Q: The target is a type II toxin-antitoxin system mRNA interferase toxin of the RelE/StbE family.

Target sequence: MKMRYKERYTKLFLKDVKVIKKDKVLLDRLNKKIDQILENPEHYPPKRYELKGKRSAHVGSYVILFEVVGEIVIFYRYRHHDHVYK

Starting antibody Fv: VH: QVQLQQSGPRLVRPSQTLSLTCAISGDSIKSSGFHWSWIRQSPSRGLEWLGRTLVRTNVRNDYAVSVKSRITVNPDTSRNQFTLQLNSVTPEDTALYYCARSNRLLRSAFGPFDYWGQGTLVTVSS VL: QSALTQPASVSGSPGQSITISCTGTSSMDEDFDDVSWYQQHPDKAPKVLLYEVSERASGVSSRFSGSKSGNTASLTISGLQAEDQADYHCSSAGPGTSLVFGGGTKLTVL

In silico complex, binder last:
């Protein structure tokens, strides 16, 4: 039986997502990627240095930054790949 | 246009199971960005959220603590609908029942509910 | 018994502004940033007006506005019209996995 992760969205993540709120195609791709992450969040390699403990996943030109804390996946950012780490 | 159409019996005897259906048109129950909820309303308790489903590869259901021992929400993807089953009903379960949709990413865990069914008044009485 | 307190009734005259309050406990899960407001006419399903405190739902008049201070959210209706006579409900996430609605406010337009 696979572990069931609970999702938690930071205020910054939700603010990032609002930028694409009228783009149904991007929202659908984002929601599908979130579900993929929740099915197996540890599939994504952990980051090092300033982002130690965090992981990322690509959705087209965008990156989702998240962290696994026990049975919770915390979604921190959804930004274009040129800007996600700053 | 998204529409939610409810159906089911309006009279249920105490100790029996209340069962309602919500049919979805203009959207798919498999849409990954939406939760599908049941909410009821009574004069004494006002609006009460009962539970919800999110359909993906793994179905995710959440239930209100007050009913979690008696409630089941079942999605039916082949018919594009979802059902409420509430077991062991009492007259306190008499209420106007609604189904509703919410966006998983534009709010906290539960709302807002942007589309609602027409409502089904269910009376629990001998 | 709701953890969100609303006045039972509010009244106003056409053209006036009125405010409906919604007060939660300090233990609400979302820092009271997730308040939604619904309008409900007799024999109709509720209709969302505002979400996330102040965001208007699609098609909702700018006469409806929302704010909060601490654990009290407010719905303000300006330029009151006869059609605004309805019940108004607030909602917010409660402790754990619960969603809470306020008890509702009946608005009468005199």
């Amino acid at each position: 039986m696979k572990m069931r992760y609970k999702e938690r969205y930071t205020k910054l993540f939700l603010k990032d997502v609002k930028v694409i709120k009228k783009d149904k195609v991007l929202l659908d791709r984002l929601n599908k990627k979130i579900d993929q992450i929740l099915e197996n969040p540890e599939h994504y390699p952990p980051k090092r240095y300033e982002l130690k403990g965090k992981r990322s996943a690509h959705v087209g030109s965008y990156v989702i930054l998240f962290e696994v804390v026990g049975e919770i996946v915390i979604f921190y950012r959804y930004r274009h790949h040129d800007h996600v780490y700053k | 246009q998204v529409q939610l159409q409810q159906s089911g019996p309006r009279l249920v005897r105490p100790s029996q199971t209340l069962s309602l259906t919500c049919a979805i048109s203009g959207d798919s129950i498999k849409s990954s960005g939406f939760h599908w909820s049941w909410i009821r309303q009574s004069p004494s308790r006002g609006l009460e959220w009962l539970g919800r489903t999110l359909v993906r590869t793994n179905v995710r259901n959440d239930y209100a603590v007050s009913v979690k021992s008696r409630i089941t929400v079942n999605p039916d993807t082949s018919r594009n609908q979802f059902t409420l089953q509430l077991n062991s009903v009492t007259p306190e379960d008499t209420a106007l029942y609604y189904c509703a949709r919410s966006n998983r990413l534009l709010r906290s865990a539960f709302g807002p509910f942007d589309y609602w069914g027409q409502g089904t008044l269910v009376t629990v009485s001998s | 018994q709701s953890a969100l307190t609303q006045p039972a009734s509010v009244s106003g005259s056409p053209g006036q502004s009125i405010t409906i309050s919604c007060t939660g406990t300090s233990s609400m899960d979302e820092d009271f940033d997730d308040v939604s407001w619904y309008q409900q006419h007799p024999d109709k399903a509720p209709k969302v007006l505002l979400y996330e405190v102040s965001e208007r739902a699609s098609g909702v008049s700018s006469r409806f506005s929302g704010s909060k201070s601490g654990n009290t959210a407010s719905l303000t209706i300006s330029g009151l019209q006869a059609e605004d006579q309805a019940d108004y409900h607030c909602s917010s996430a409660g402790p754990g996995t619960s969603l809470v609605f306020g008890g509702g406010t009946k608005l009468t337009v005199l």

A: Every structure and binding outcome here comes from prediction, and none from measurement.

Q: The first step is H:L105I + H:L106I, with each chain numbered sequentially, H: for heavy, L: for light and no prefix for the target. Is this variant a stronger binder?

A: No, it's predicted to be weaker, so the start remains the working design. H:Leu105 in CDR-H3 rests against the target's Tyr9, Leu30 and Ile34, while H:Leu106 has no consistent partner. Isoleucine branches closer to the backbone and may fit that hydrophobic patch poorly, but the variant can't be placed reliably, and either mutation could be responsible.

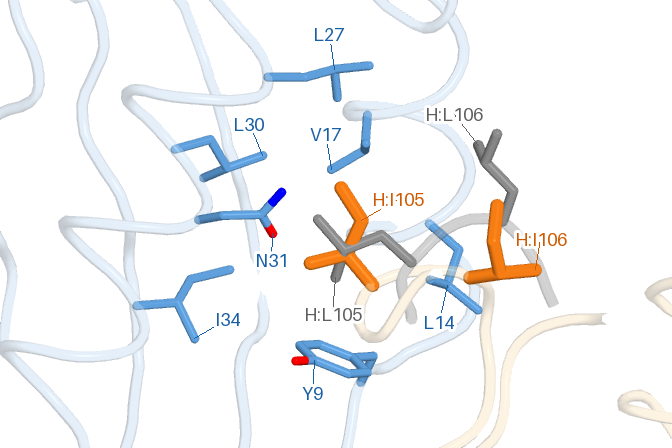
H:L105I + H:L106I near Tyr9, Leu30 and Ile34, with old side chains gray, new ones orange and target residues blue. In every panel, a dashed line is a polar contact in that particular model; only those that persist from model to model count as bonds in the text.

Q: True or false: with H:G33N + H:L105S, the antibody no longer binds as well as the working design.

A: True, it's expected to bind less well, and the pair is dropped. H:Gly33 in CDR-H1 only grazes Asn31, and the variant's own contacts are uncertain. Serine at H:105 would leave the hydrophobic patch largely uncovered, though adding a side chain at H:33 may also carry a cost.

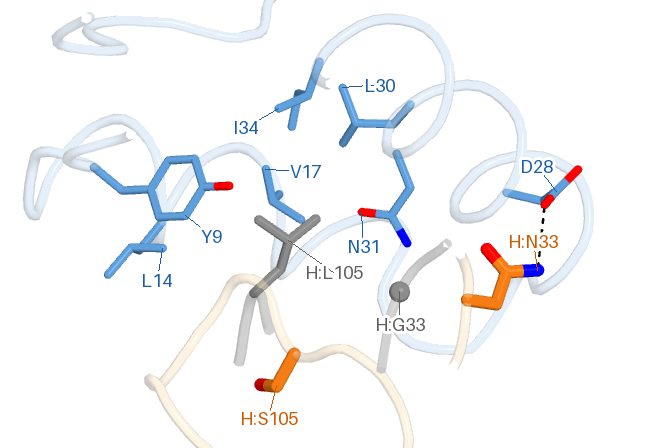
H:G33N + H:L105S with Tyr9, Leu30, Asn31 and Ile34.

Q: Would H:S32D + H:N61M hurt the antibody's grip?

A: Yes, it would weaken predicted binding, so neither mutation stays. H:Ser32 hydrogen-bonds to Asp28 and lies against Asn31, while H:Asn61 just reaches Arg4. No dependable binding pose emerges for the variant. Repulsion between the new aspartate and Asp28 is plausible, but its effect can't be separated from the methionine's.

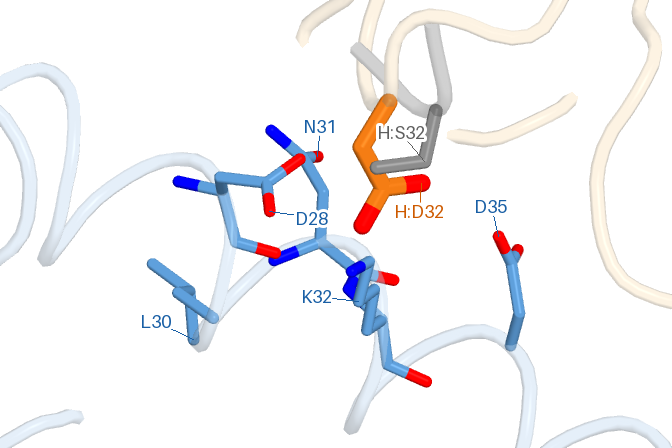
H:S32D, laid onto the earlier design's pose, beside Asp28, Asn31 and Lys32.

Q: True or false: H:S32F + H:R56K would outperform the working design.

A: False, it's predicted to fall far short and is set aside. Phenylalanine removes the hydroxyl that bonds to Asp28 and puts a bulky ring against a polar stretch of helix. H:Arg56 in CDR-H2 forms a salt bridge with Asp35, and lysine keeps that charge with a different geometry. With the variant's placement unresolved, neither mutation can be singled out.

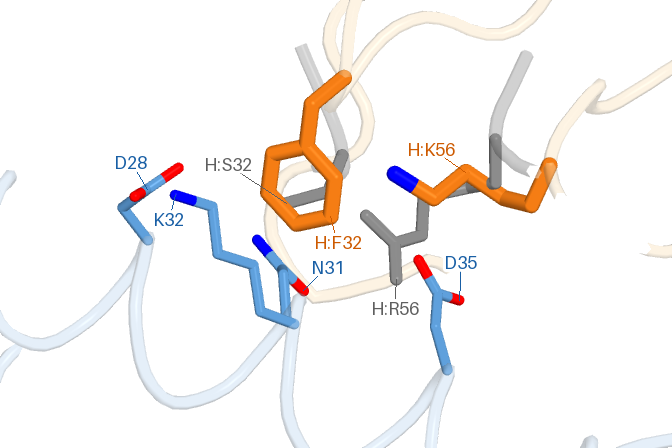
H:S32F + H:R56K alongside Asp28, Asn31, Lys32 and Asp35.

Q: What happens to binding with H:A109G + L:T97F?

A: It's predicted to go up, and this becomes the working design. Neither original residue holds a steady contact. Now L:Phe97 in CDR-L3 lies across Arg4, Tyr5 and Lys6, and H:Gly109 brushes Glu7 and Tyr9. The antibody shifts, gaining a hydrogen bond from the L:Gly96 backbone to Lys6 and losing the salt bridges from H:Arg104 to Glu7 and L:Glu52 to Lys18. The ring may bury more surface while glycine lets CDR-H3 settle closer, but the credit belongs to the pair.

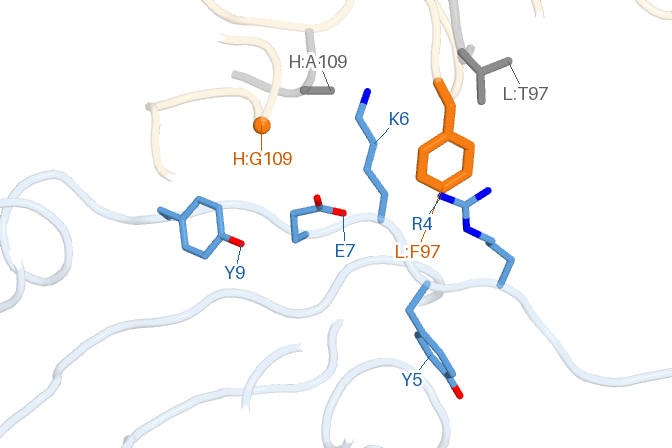
H:A109G + L:T97F with Arg4, Tyr5, Lys6, Glu7 and Tyr9, the old binder laid onto the new pose.

Q: Is the H:R56S variant a stronger binder?

A: Yes, far stronger by prediction, and the mutation is kept. H:Ser56 hydrogen-bonds to Asp35 in place of the arginine's salt bridge. H:Arg60 now pairs with Asp35, H:Arg104 regains Glu7, and H:Arg107 settles against Leu14. The long, positive side chain may have been crowding other arginines around the same acidic patch, so a salt bridge can cost more than it contributes.

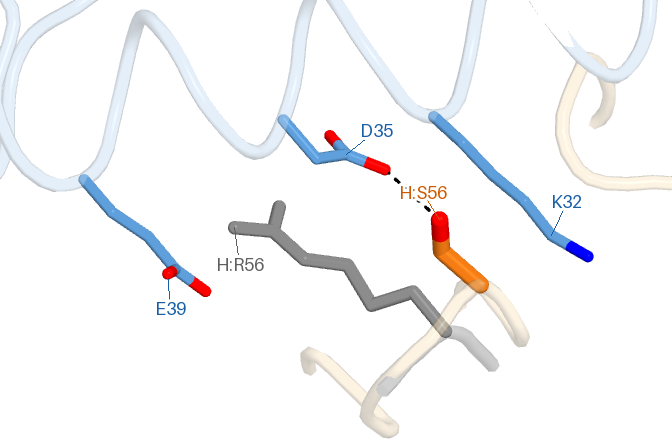
H:R56S beside Lys32, Asp35 and Glu39.

Q: True or false: with H:H35Y, the antibody no longer binds as well as the working design.

A: False; it's expected to bind just as well, and H:His35 stays. The histidine has no regular target contact, whereas tyrosine reaches Glu7 with a hydrogen bond. L:Asp29 also gains a salt bridge with Lys6, and H:Arg52 no longer sits near the like charge of Arg4. These contacts look helpful and don't explain the tie.

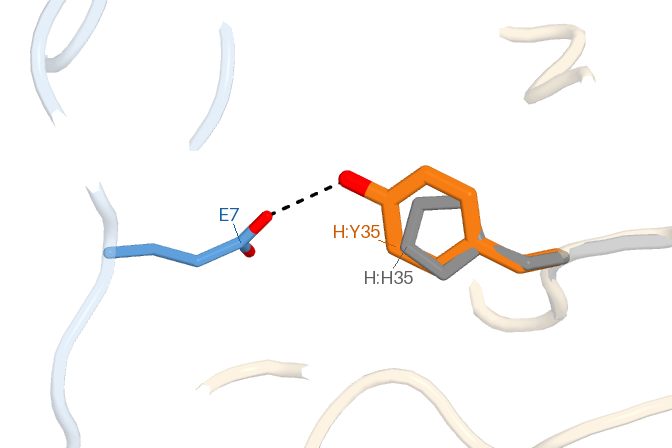
H:H35Y next to Glu7.

Q: Would H:L106S loosen the antibody's hold?

A: No, it would improve predicted binding, and it joins the working design. Leucine and serine both only skim Tyr9 and Leu14, so the contacts don't account for the gain. Perhaps a polar residue suits a loop position where leucine buries little against the target.

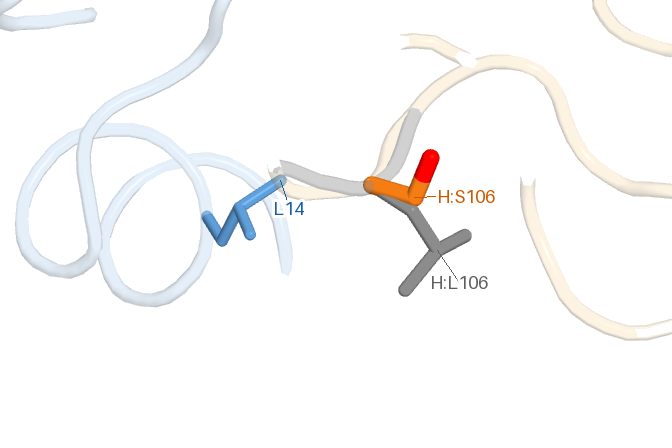
H:L106S near Leu14.

Q: True or false: H:R104S + H:L105Y would beat the working design.

A: False, it's predicted to do much worse, so both are discarded. H:Arg104 forms salt bridges with Glu7 and Asp35 and hydrogen-bonds to the Asn31 backbone, while H:Leu105 leans on Tyr9. The variant has no trustworthy pose. Serine can't replace those charge pairs, and tyrosine may push a hydroxyl into a hydrophobic site; either or both could explain the loss.

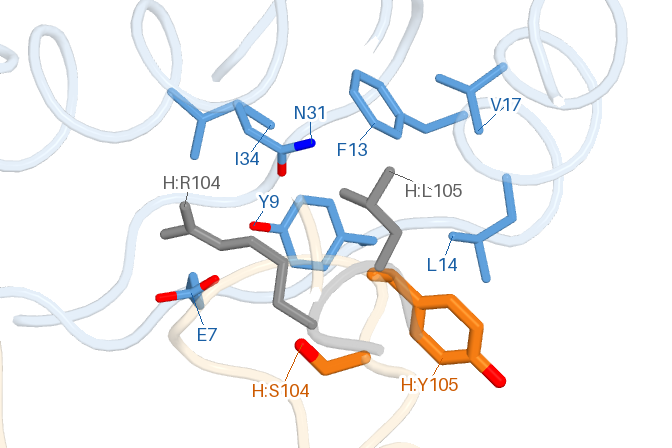
H:R104S + H:L105Y, laid onto the earlier design's pose, with Glu7, Tyr9, Asn31 and Ile34.

Q: What happens to binding in the H:S56D variant?

A: It's expected to stay put, and the working design keeps serine. The hydrogen bond to Asp35 gives way to a like charge close by, and H:Arg104 loses its bond to the Asn31 backbone. Gains elsewhere may compensate: H:Ser32 nestles against Asp28 and Asn31, and L:Glu30 pairs with Arg8. This suggests that removing arginine from H:56 matters more than serine's hydrogen bond.

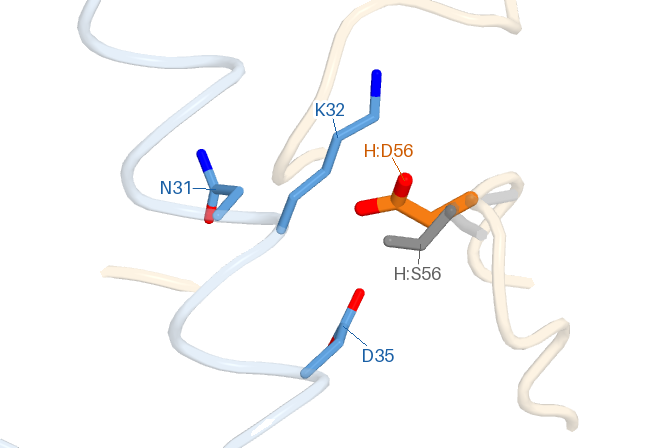
H:S56D with Asn31, Lys32 and Asp35.

Q: Does H:N58M + H:R60Y make a stronger binder?

A: No, modelled binding is about the same, and the pair isn't carried forward. H:Asn58 hydrogen-bonds to Glu39, which methionine hardly reaches. H:Arg60 pairs with Glu39 but sits near the positive Arg4; tyrosine fits against Arg4, Asp35 and Glu39 and hydrogen-bonds to the last. Meanwhile Arg4 loses its contacts with H:Asn61, H:Asp62 and L:Phe97, so gains and losses may cancel.

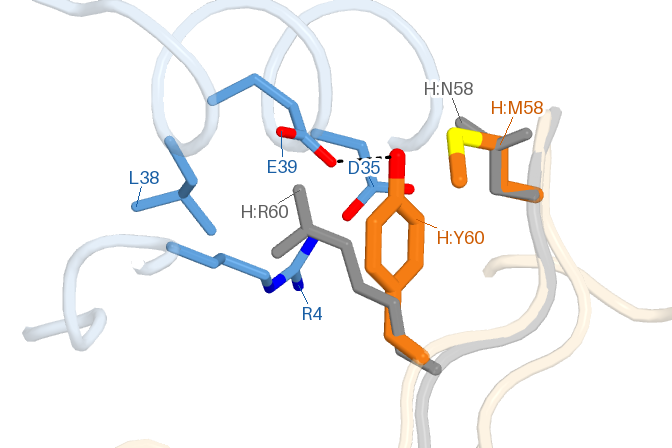
H:N58M + H:R60Y among Arg4, Asp35, Leu38 and Glu39.

Q: True or false: with H:S56I + H:S108K, binding falls below that of the working design.

A: False; it's predicted to be just as good, and the working design stands. Isoleucine trades the Asp35 hydrogen bond for packing against Asn31 and Lys32. At H:108, a backbone hydrogen bond to Arg8 gives way to lysine resting against that residue. Again the H:Ser56 hydroxyl looks replaceable, although one mutation could mask the other.

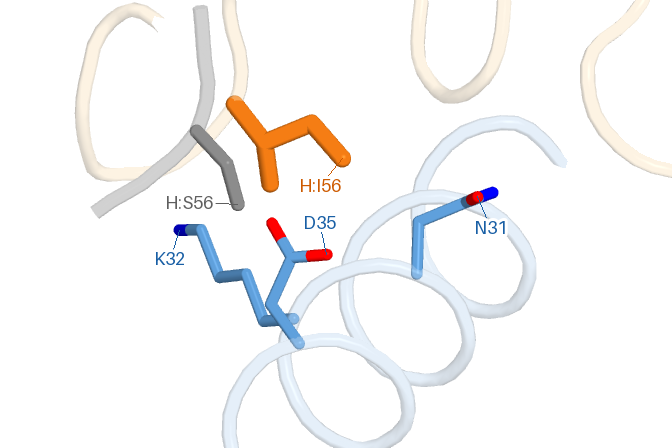
H:S56I beside Asn31, Lys32 and Asp35.

Q: Would H:S106K hurt the grip on the target?

A: No, predicted binding holds steady, and serine remains. Lysine, like serine, makes only glancing contact with Tyr9 and Leu14. That fits a position at the rim of the interface, where polar side chains of quite different sizes can be accommodated.

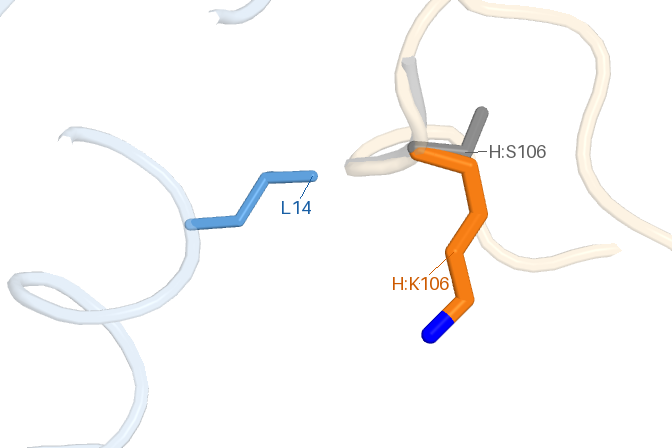
H:S106K near Leu14.

Q: True or false: H:S108K + L:F97E would outperform the working design.

A: False, the two are predicted to tie, so nothing changes. H:Lys108 keeps the backbone hydrogen bond to Arg8 and adds packing there. L:Glu97 gives up the ring's contacts with Arg4 and Tyr5, but stays against Lys6 and forms a salt bridge with Arg8. On this basic stretch, charge pairing may substitute for aromatic packing.

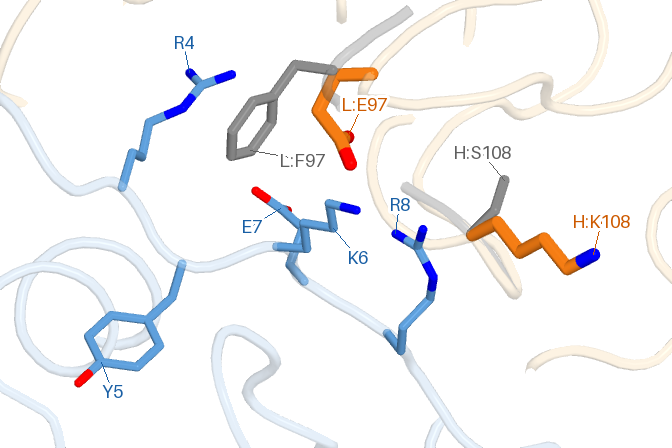
H:S108K + L:F97E along Arg4, Tyr5, Lys6 and Arg8.

Q: What happens to binding with H:R60Y + H:L105F?

A: It's expected to rise, and both mutations enter the working design. Where H:Leu105 rests only on Tyr9, phenylalanine reaches Tyr9, Phe13, Val17, Leu30, Asn31 and Ile34. H:Tyr60 again replaces the Glu39 salt bridge with a hydrogen bond and lies against Arg4, Asp35 and Glu39, while H:Asp62 switches from Arg4 to Lys6. Fuller occupation of the hydrophobic pocket is an appealing explanation, since H:R60Y only ties when paired with H:N58M, but no variant isolates either mutation.

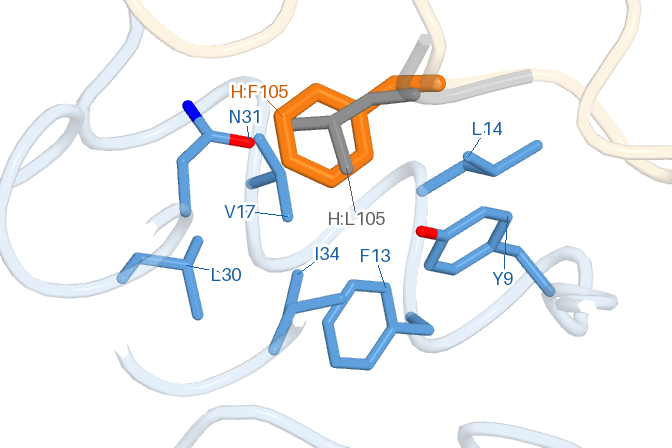
H:L105F among Tyr9, Phe13, Val17, Leu30, Asn31 and Ile34.

Q: Which design is best overall?

A: The one carrying H:R56S + H:R60Y + H:L105F + H:L106S + H:A109G + L:T97F. It is predicted to bind far better than the start, and its interface is modelled with confidence.

Its sequence: VH: QVQLQQSGPRLVRPSQTLSLTCAISGDSIKSSGFHWSWIRQSPSRGLEWLGRTLVSTNVYNDYAVSVKSRITVNPDTSRNQFTLQLNSVTPEDTALYYCARSNRFSRSGFGPFDYWGQGTLVTVSS VL: QSALTQPASVSGSPGQSITISCTGTSSMDEDFDDVSWYQQHPDKAPKVLLYEVSERASGVSSRFSGSKSGNTASLTISGLQAEDQADYHCSSAGPGFSLVFGGGTKLTVL

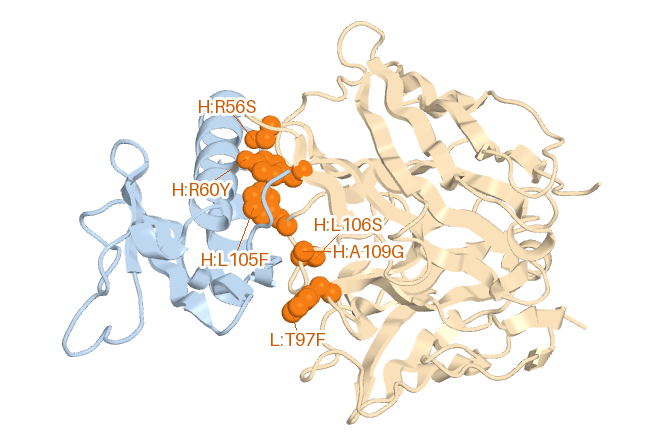
The whole final complex, with the target pale blue, the binder pale orange and side chains that differ from the start as orange spheres.

Q: What does this target want from a binder?

A: The predictions favor a CDR-H3 with a hydrophobic side chain at H:105, phenylalanine in the best design, filling the pocket between Tyr9 and the neighboring helices. Beside it, H:Arg104 pairs with Glu7 and Asp35, and H:Arg107 bonds to the Tyr9 backbone.

Along the acidic helix face, they favor neutral hydrogen-bond partners: H:Ser32 for Asp28, H:Ser56 for Asp35, and H:Asn58 and H:Tyr60 for Glu39. H:56 also tolerates aspartate and, in a paired variant, isoleucine, while H:106 does best when polar. Near Lys6, which pairs with H:Asp62, they favor L:Phe97 together with H:Gly109, though L:Glu97 serves equally alongside H:Lys108.

They argue against a long, positive side chain at H:56. With less certainty, because those mutations come in pairs, they also disfavor losing H:Arg104, putting isoleucine, serine or tyrosine at H:105, and placing an acidic or bulky residue at H:32.